A leucine on an exposed helix, with a phenylalanine and a second leucine close by, marks the binding site on this Bradyrhizobium response regulator. The binder is a nanobody.

The target, possibly a single domain of the protein: MSGAVRVLVVEDEALICTSIEDAVVKSGFEACSVDSGEAALSTFLDGREGCRALLTEVNLGDGISGWGLARQIREITPNFPVVYMTSASAPD

The starting nanobody: QVQLVESGGALVQPGGSLRLSCAASGFTFGSAAVRWYRQAPGKEREWVAGMIISISLTSYEDSVKGRFTISRDDARNTVYLQMNSLKPEDTAVYYCNVLRGEEYWGQGTQVTVSS

Backbone model:
Amino acid sequence: MSGAVRVLVVEDEALICTSIEDAVVKSGFEACSVDSGEAALSTFLDGREGCRALLTEVNLGDGISGWGLARQIREITPNFPVVYMTSASAPD
Amino acid sequence: QVQLVESGGALVQPGGSLRLSCAASGFTFGSAAVRWYRQAPGKEREWVAGMIISISLTSYEDSVKGRFTISRDDARNTVYLQMNSLKPEDTAVYYCNVLRGEEYWGQGTQVTVSS
């Protein structure tokens, strides 16, 4: 089934998340957005969502970070595309 | 070669319980996502529940929350779906699905809930 690539967007600030969703859609993708790393993993599990890439804030408050989230997904699907969002440079 | 075999499907009365099994061979579940799907006659296959094995994270479709529970037995390389308070609308063929690099499907097991 063909269609626009769906991107899993993880951002805990609602107004920032809306801005990111708009940018994703303007770039020709669909957005599935959640506000925590745990919610992102649940969305990844939901076979109806079909997300093909991850766009995540590094700092997600309590729980898993954007780095931990990406590691979990890549242990399952090693070549899953990931883009990180942060106000500071992230190590590795 | 990876193989998934579902078992445990049966005919039960409404309100009854069943436990489905998905046994894997050719790999261990350790880093997999395991999901259960079902397909009722004349309907499209639908996602029911899933588990990320390494961290035991579970997620459930709304209509089964509180009634269905995923668990696992690493020694038997098996994942279970415990189904309680079964309703006629739960009647379907249930499929195990595993994502580990690639996606793998079992052959399905029939669950029928009828008076």
């Amino acid at each position: 089934m063909s269609g626009a690539v769906r991107v899993l967007v993880v951002e805990d600030e609602a107004l920032i998340c809306t801005s990111i969703e708009d940018a994703v859609v303007k770039s020709g993708f669909e957005a599935c957005s959640v506000d925590s790393g745990e919610a992102a993993l649940s969305t990844f599990l939901d076979g109806r969502e079909g997300c093909r890439a991850l766009l995540t804030e590094v700092n997600l408050g309590d729980g898993i970070s954007g780095w931990g989230l990406a590691r979990q997904i890549r242990e399952i699907t090693p070549n899953f595309p990931v883009v990180y969002m942060t106000s500071a440079s992230a190590p590795d | 070669q990876v193989q998934l075999v579902e078992s445990g499907g049966a005919l039960v009365q409404p309100g009854g319980s069943l436990r489905l099994s998905c046994a894997a061979s050719g790999f261990t579940f350790g880093s997999a996502a395991v999901r259960w799907y079902r397909q009722a006659p004349g309907k499209e296959r639908e996602w029911v529940a899933g588990m990320i094995i390494s961290i035991s994270l579970t997620s459930y479709e709304d209509s089964v929350k509180g009634r269905f529970t995923i668990s696992r037995d690493d020694a038997r390389n098996t994942v279970y779906l415990q189904m309680n308070s079964l309703k006629p609308e739960d009647t379907a063929v249930y499929y195990c699905n595993v994502l580990r690099g690639e996606e793998y499907w079992g052959q399905g097991t029939q669950v029928t809930v009828s008076s």

Residues are numbered sequentially along each chain, not by an antibody scheme. All structures here are computed, and every outcome reflects a prediction about the interface rather than a measurement of binding.

That leucine, target Leu45, initially meets the binder's Arg35 in CDR1, Trp47 in the framework and Ile52 in CDR2. Target Ile76 lies against binder Ala33, Ile52 and Leu99. Each step edits the best design so far, called the parent, and is judged against it.

The first step combines V34W and I52Y, and the predicted effect is strongly negative. Binder Val34 has no consistent target contact, whereas Ile52 fits among target Leu41, Leu45 and Ile76. The variant cannot be placed reliably on the target. Tyrosine may crowd that patch, or tryptophan may disturb the nanobody's core.

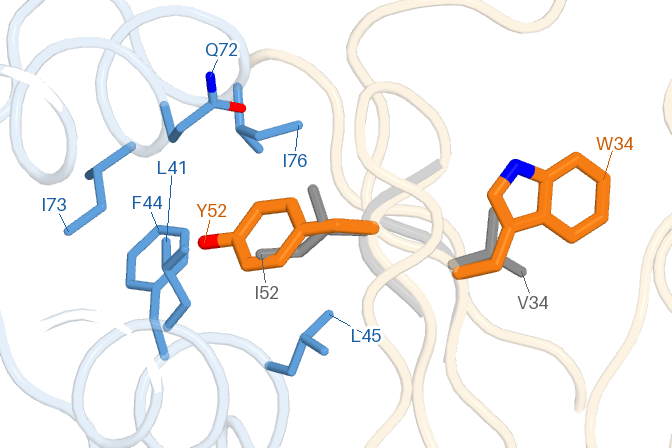
I52Y and V34W, with old side chains gray, new ones orange, and target residues, including Leu41, Leu45 and Ile76, blue. The close-ups each come from a single predicted structure, whose polar contacts are dashed; the text follows the consensus of the predictions, so the two can differ.

With I52V and I55V, both in CDR2, predicted affinity decreases. Val55 still touches target Gln72, but Val52 keeps only Leu45 and Ile76, giving up Leu41. Binder Trp47 also loses its hold on target Leu45 and Arg48. Shortening both side chains may loosen the fit, though neither edit can be blamed alone.

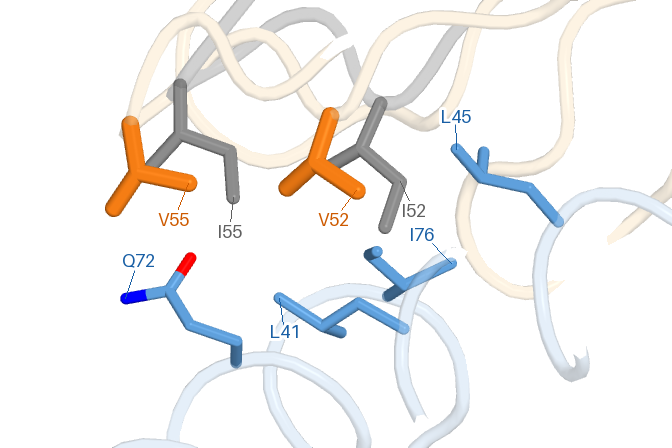
I52V and I55V beside target Leu41, Leu45, Gln72 and Ile76.

R35N is predicted to destabilize the complex severely. The parent's long arginine lies against target Leu45; with asparagine, no dependable binding arrangement emerges. A short amide probably cannot replace the reach and nonpolar stem of arginine.

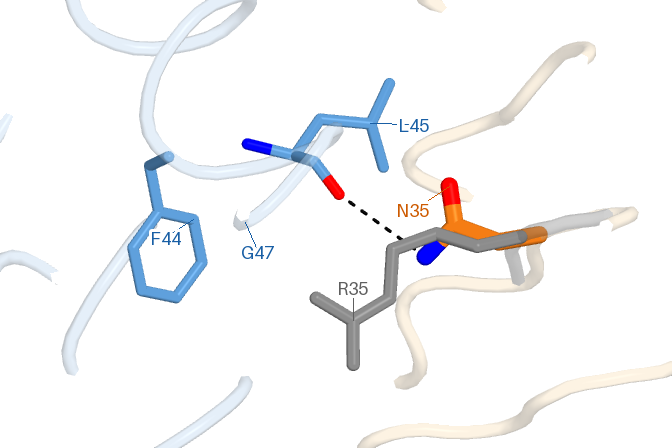
R35N near target Phe44, Leu45 and Gly47.

G101Y, in CDR3, leaves predicted affinity essentially unchanged. Either residue makes a main-chain hydrogen bond to the backbone of target Ile76, an interaction that needs no particular side chain. The ring adds contact with target Pro78 to no evident benefit, so glycine stays.

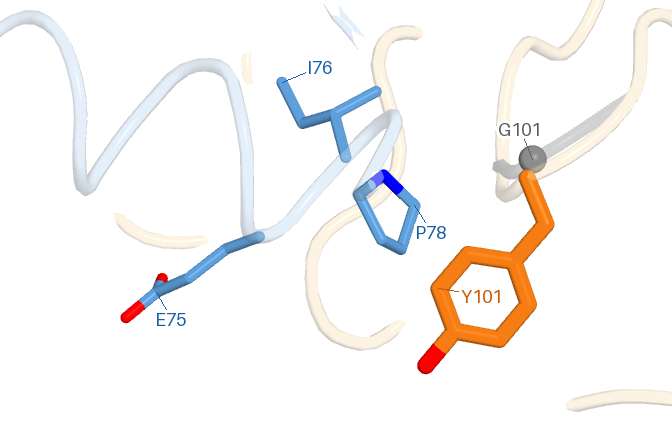
G101Y with target Glu75, Ile76 and Pro78.

Pairing G50S with S54R in CDR2 has a large negative predicted effect. In the parent, Gly50 grazes target Leu45 and Ser54 hydrogen-bonds to target Gln72. The variant has no trustworthy placement, perhaps because position 50 lacks room for a side chain, or because arginine is too long for serine's role.

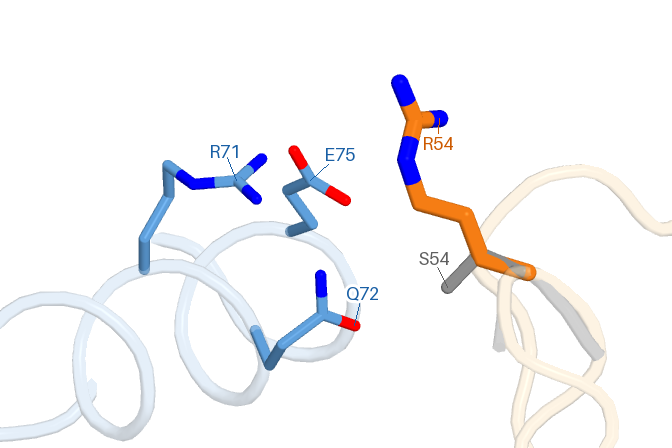
S54R, overlaid on the parent's pose, near target Arg71, Gln72 and Glu75.

L57F, also in CDR2, is predicted to stabilize the complex. Leucine reaches only target Leu41, while phenylalanine spans Glu38, Leu41 and Leu45, suggesting that a broad ring covers these successive helical turns better. Binder Ser59 gains a hydrogen bond to target Ser42. Binder Arg35 takes over the bond to the Leu45 backbone from Trp47, which also leaves target Arg48. This variant becomes the parent.

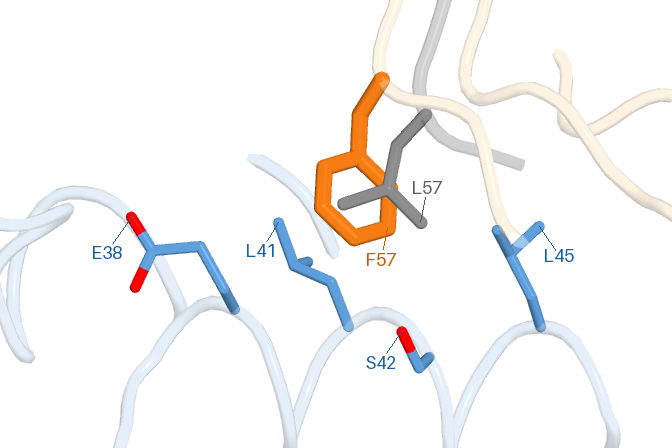
L57F against target Glu38, Leu41, Ser42 and Leu45.

When G50E accompanies I55A, predicted affinity decreases sharply. No credible complex remains to compare with the parent, where Gly50 skims target Leu45 and Ile55 rests on Gln72. A carboxylate beside leucine is plausibly costly, and both substitutions tried at Gly50 fit a shortage of space, although each comes with a second edit.

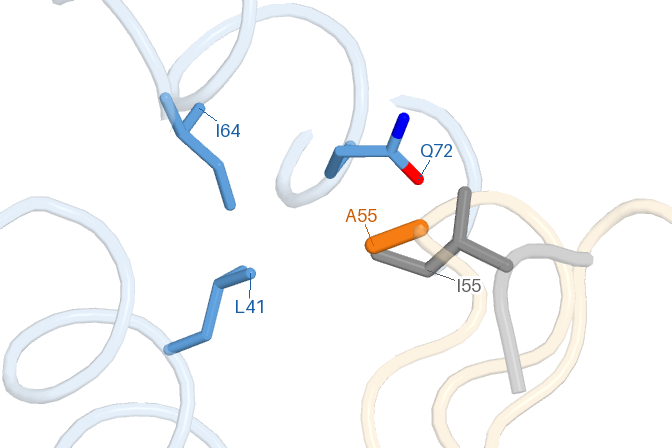
I55A near target Leu41, Ile64 and Gln72.

The next step joins I52V to S56G, and the predicted effect is positive. Val52 again releases target Leu41 while retaining Leu45 and Ile76, and binder position 56 has no lasting target contact as either residue. The contacts do not explain the gain, though glycine might let CDR2 settle more comfortably. Both edits are carried forward, and the contrast with the earlier I52V step shows how much context matters.

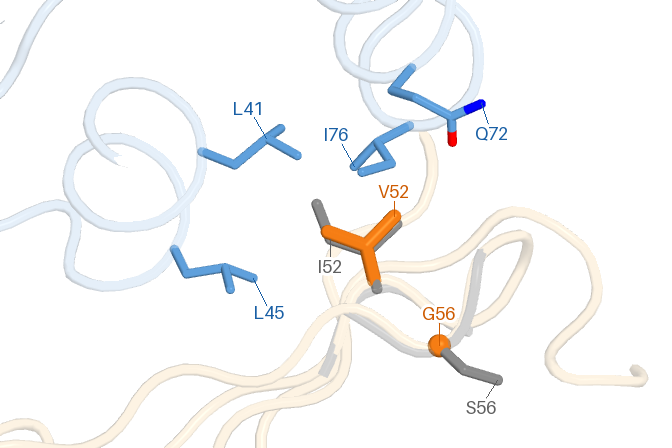
I52V and S56G with target Leu41, Leu45, Gln72 and Ile76.

Together, M51I and V52K are predicted to destabilize the complex greatly. Binder Met51 only brushes target Leu45, but Val52 sits between Leu45 and Ile76. The variant's position on the target is uncertain. Burying lysine's charge between hydrophobic residues is the likelier cause, although the edits are not separated.

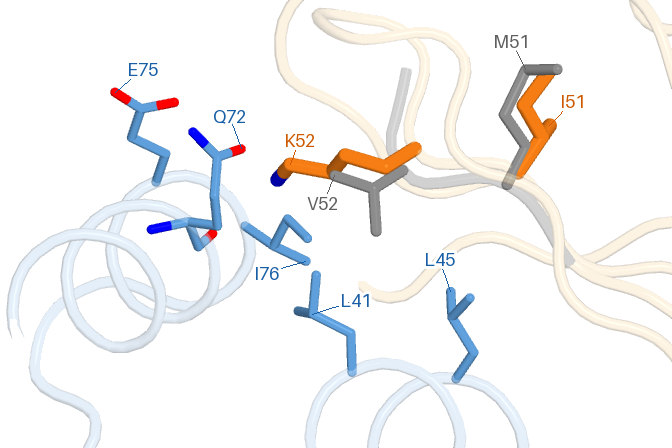
V52K and M51I, overlaid on the parent's pose, near target Leu41, Leu45 and Ile76.

For A32L with I55M, the predicted effect is strongly negative. Binder position 32, in CDR1, remains at the fringe of target Ile76, while Met55 keeps the contact with target Gln72 and extends to Leu41. These contacts leave the loss unexplained; touching more of the target does not guarantee improvement.

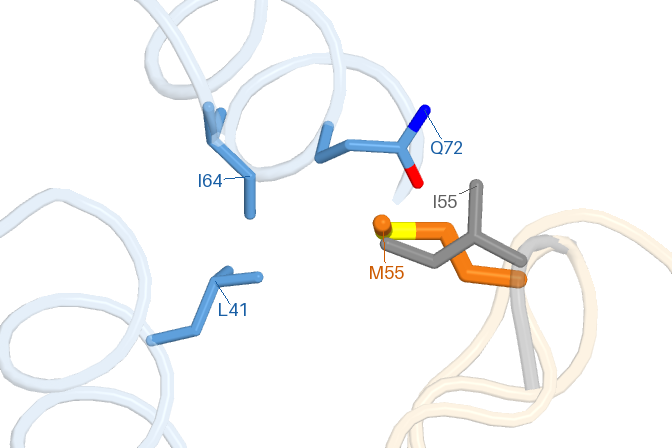
I55M beside target Leu41, Ile64 and Gln72.

L99F, in CDR3, decreases predicted affinity. The ring preserves leucine's contacts with target Phe44 and Ile76 and adds Thr77, but binder Arg35 no longer nestles against target Leu45. Extra bulk here may displace a more useful neighbor.

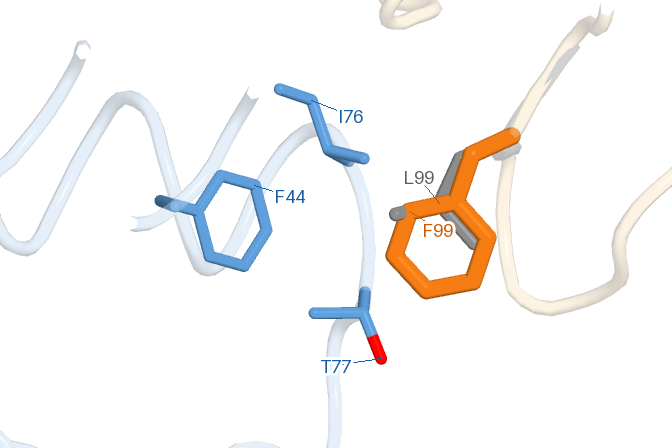
L99F against target Phe44, Ile76 and Thr77.

F57L restores the starting residue, and predicted affinity decreases steeply. Leucine touches target Glu38 and Leu41 but misses Leu45. Hydrogen bonds also vanish from binder Ser59 to target Ser42, and from binder Ser31 and Tyr37 to the backbones of target Glu75 and Asp46. The ring therefore appears to seat the wider interface, and Phe57 stays.

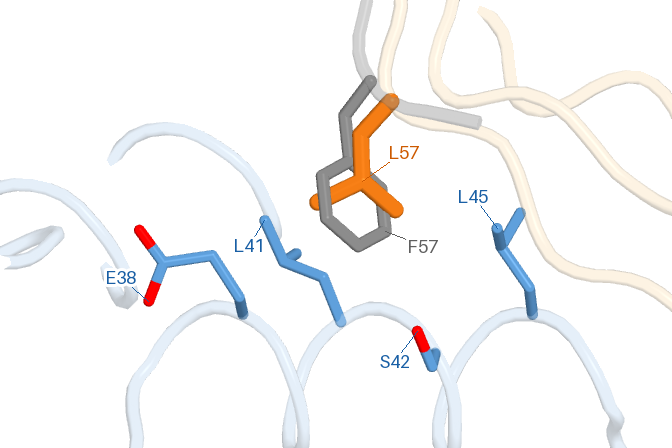
F57L alongside target Glu38, Leu41, Ser42 and Leu45.

The predicted effect of L99I is neutral. Isoleucine keeps target Ile76 but loses Phe44. Binder Trp47 regains its hydrogen bond to the backbone of target Leu45, while binder Ser31 loses its own to Glu75. These shifts may cancel, and the parent is retained.

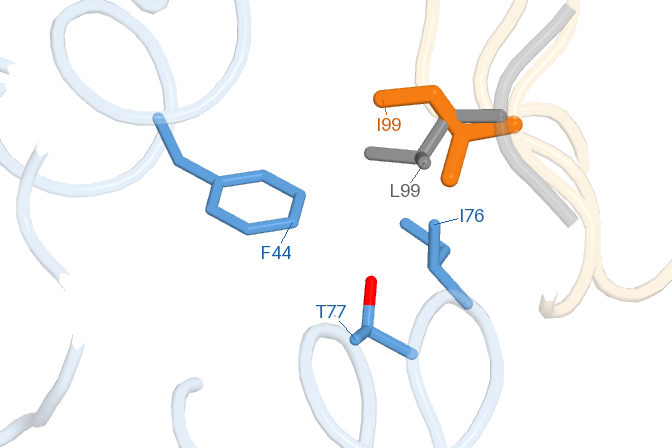
L99I near target Phe44, Ile76 and Thr77.

With A32Q and I55T, predicted affinity increases. Gln32, like alanine, scarcely reaches target Ile76. Thr55 maintains contact with target Gln72 and adds a hydrogen bond, which isoleucine's side chain cannot offer an amide. Binder Ser54 switches its bond from Gln72 to target Glu75, whose backbone loses the bond from Ser31. Binder Val52 now reaches Gln72, and Phe57 reaches target Ile64. The hydroxyl is a plausible contributor, but credit belongs to the pair, and both enter the parent.

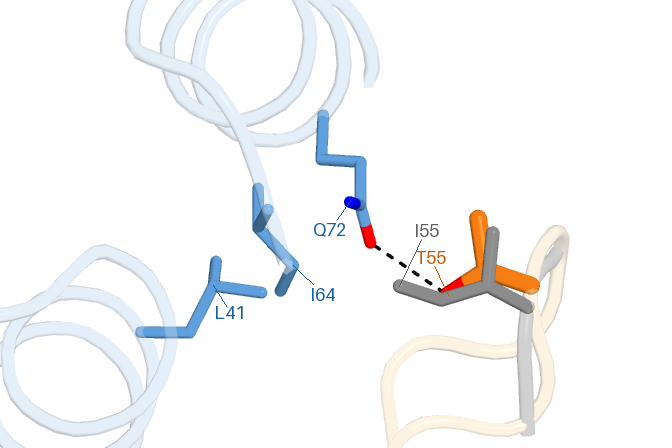
I55T with target Leu41, Ile64 and Gln72.

T55S makes no appreciable difference to predicted affinity. Serine keeps the hydrogen bond to target Gln72 while surrendering threonine's additional packing, which suggests that the methyl group is dispensable. Thr55 remains in the parent.

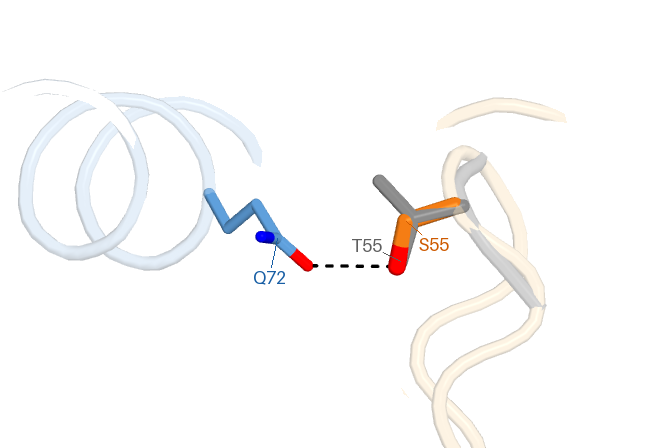
T55S beside target Gln72.

R35V combined with F57I is predicted to destabilize the complex substantially. Val35 still touches target Leu45 but cannot make arginine's bond to its backbone. Ile57 abandons target Glu38, Leu41, Leu45 and Ile64 for Gln72. The nanobody seems to shift: its Tyr37 trades target Asp46 for Gly47 and Arg48, and its Ser31 leaves target Glu75. The new framework contacts evidently do not compensate.

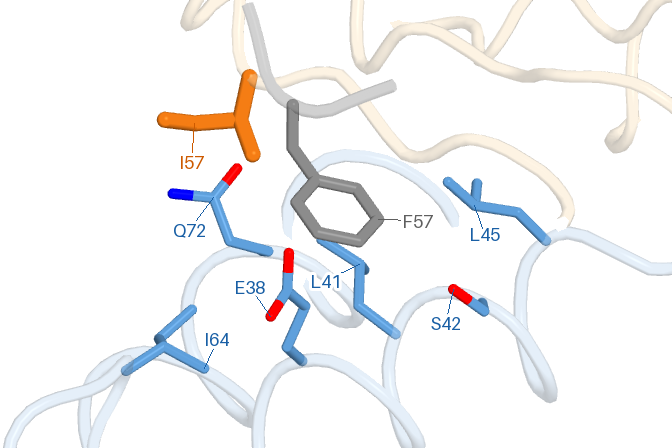
F57I among target Glu38, Leu41, Leu45, Ile64 and Gln72.

After S31A and L99T, predicted affinity is about the same. Ala31 meets target Glu75 as serine does, and Thr99 retains target Ile76 without Phe44. Binder Arg35 gains a bond to the Phe44 backbone and Val52 reaches target Leu41, perhaps offsetting the lost bond from binder Tyr37 to Asp46. Neither edit is kept.

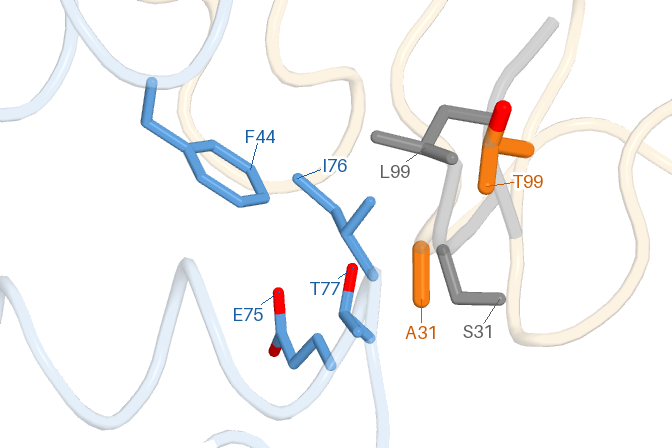
L99T and S31A with target Phe44, Glu75, Ile76 and Thr77.

The best design overall carries A32Q, I52V, I55T, S56G and L57F. Its interface is modelled with confidence, and the predicted effect relative to the start is strongly positive.

Its sequence: QVQLVESGGALVQPGGSLRLSCAASGFTFGSQAVRWYRQAPGKEREWVAGMVISTGFTSYEDSVKGRFTISRDDARNTVYLQMNSLKPEDTAVYYCNVLRGEEYWGQGTQVTVSS

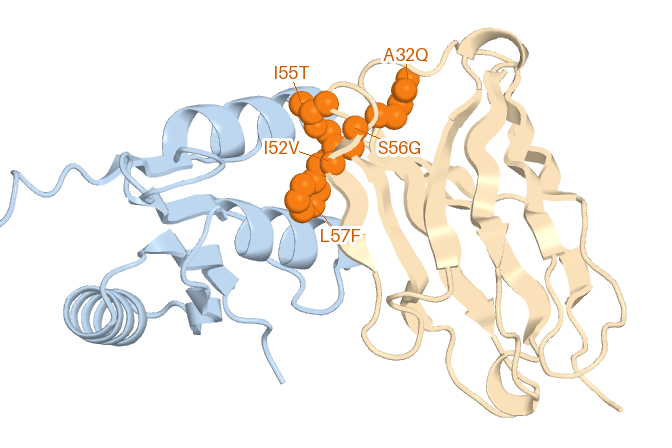
The final complex, with the target pale blue, the binder pale orange and side chains that differ from the start as orange spheres.

The predictions favor a binder that closely covers the hydrophobic patch of target Leu41, Phe44, Leu45 and Ile76. The clearest preferences, each supported by a single edit, are phenylalanine at binder position 57, lying across the helix, and arginine at 35, reaching Leu45 and its backbone. A compact aliphatic residue suits position 52. Position 99 accepts leucine, isoleucine or, alongside S31A, threonine.

Around this patch, the models favor small hydroxyl side chains: threonine or serine at binder position 55 for target Gln72, with serines at 54 and 59 bonding to Glu75 and Ser42. Binder position 101 contributes through its backbone. In the framework, Tyr37 and Trp47 meet target Asp46, and Glu61 forms a salt bridge with target Arg48, although it also lies near the like charge of Asp46.

The predictions argue against shortening binder Arg35, replacing the ring at 57 with an aliphatic group, or putting phenylalanine at 99. Less certainly, because the evidence comes from paired edits, they also disfavor bulk or charge at 52 and a side chain in place of Gly50.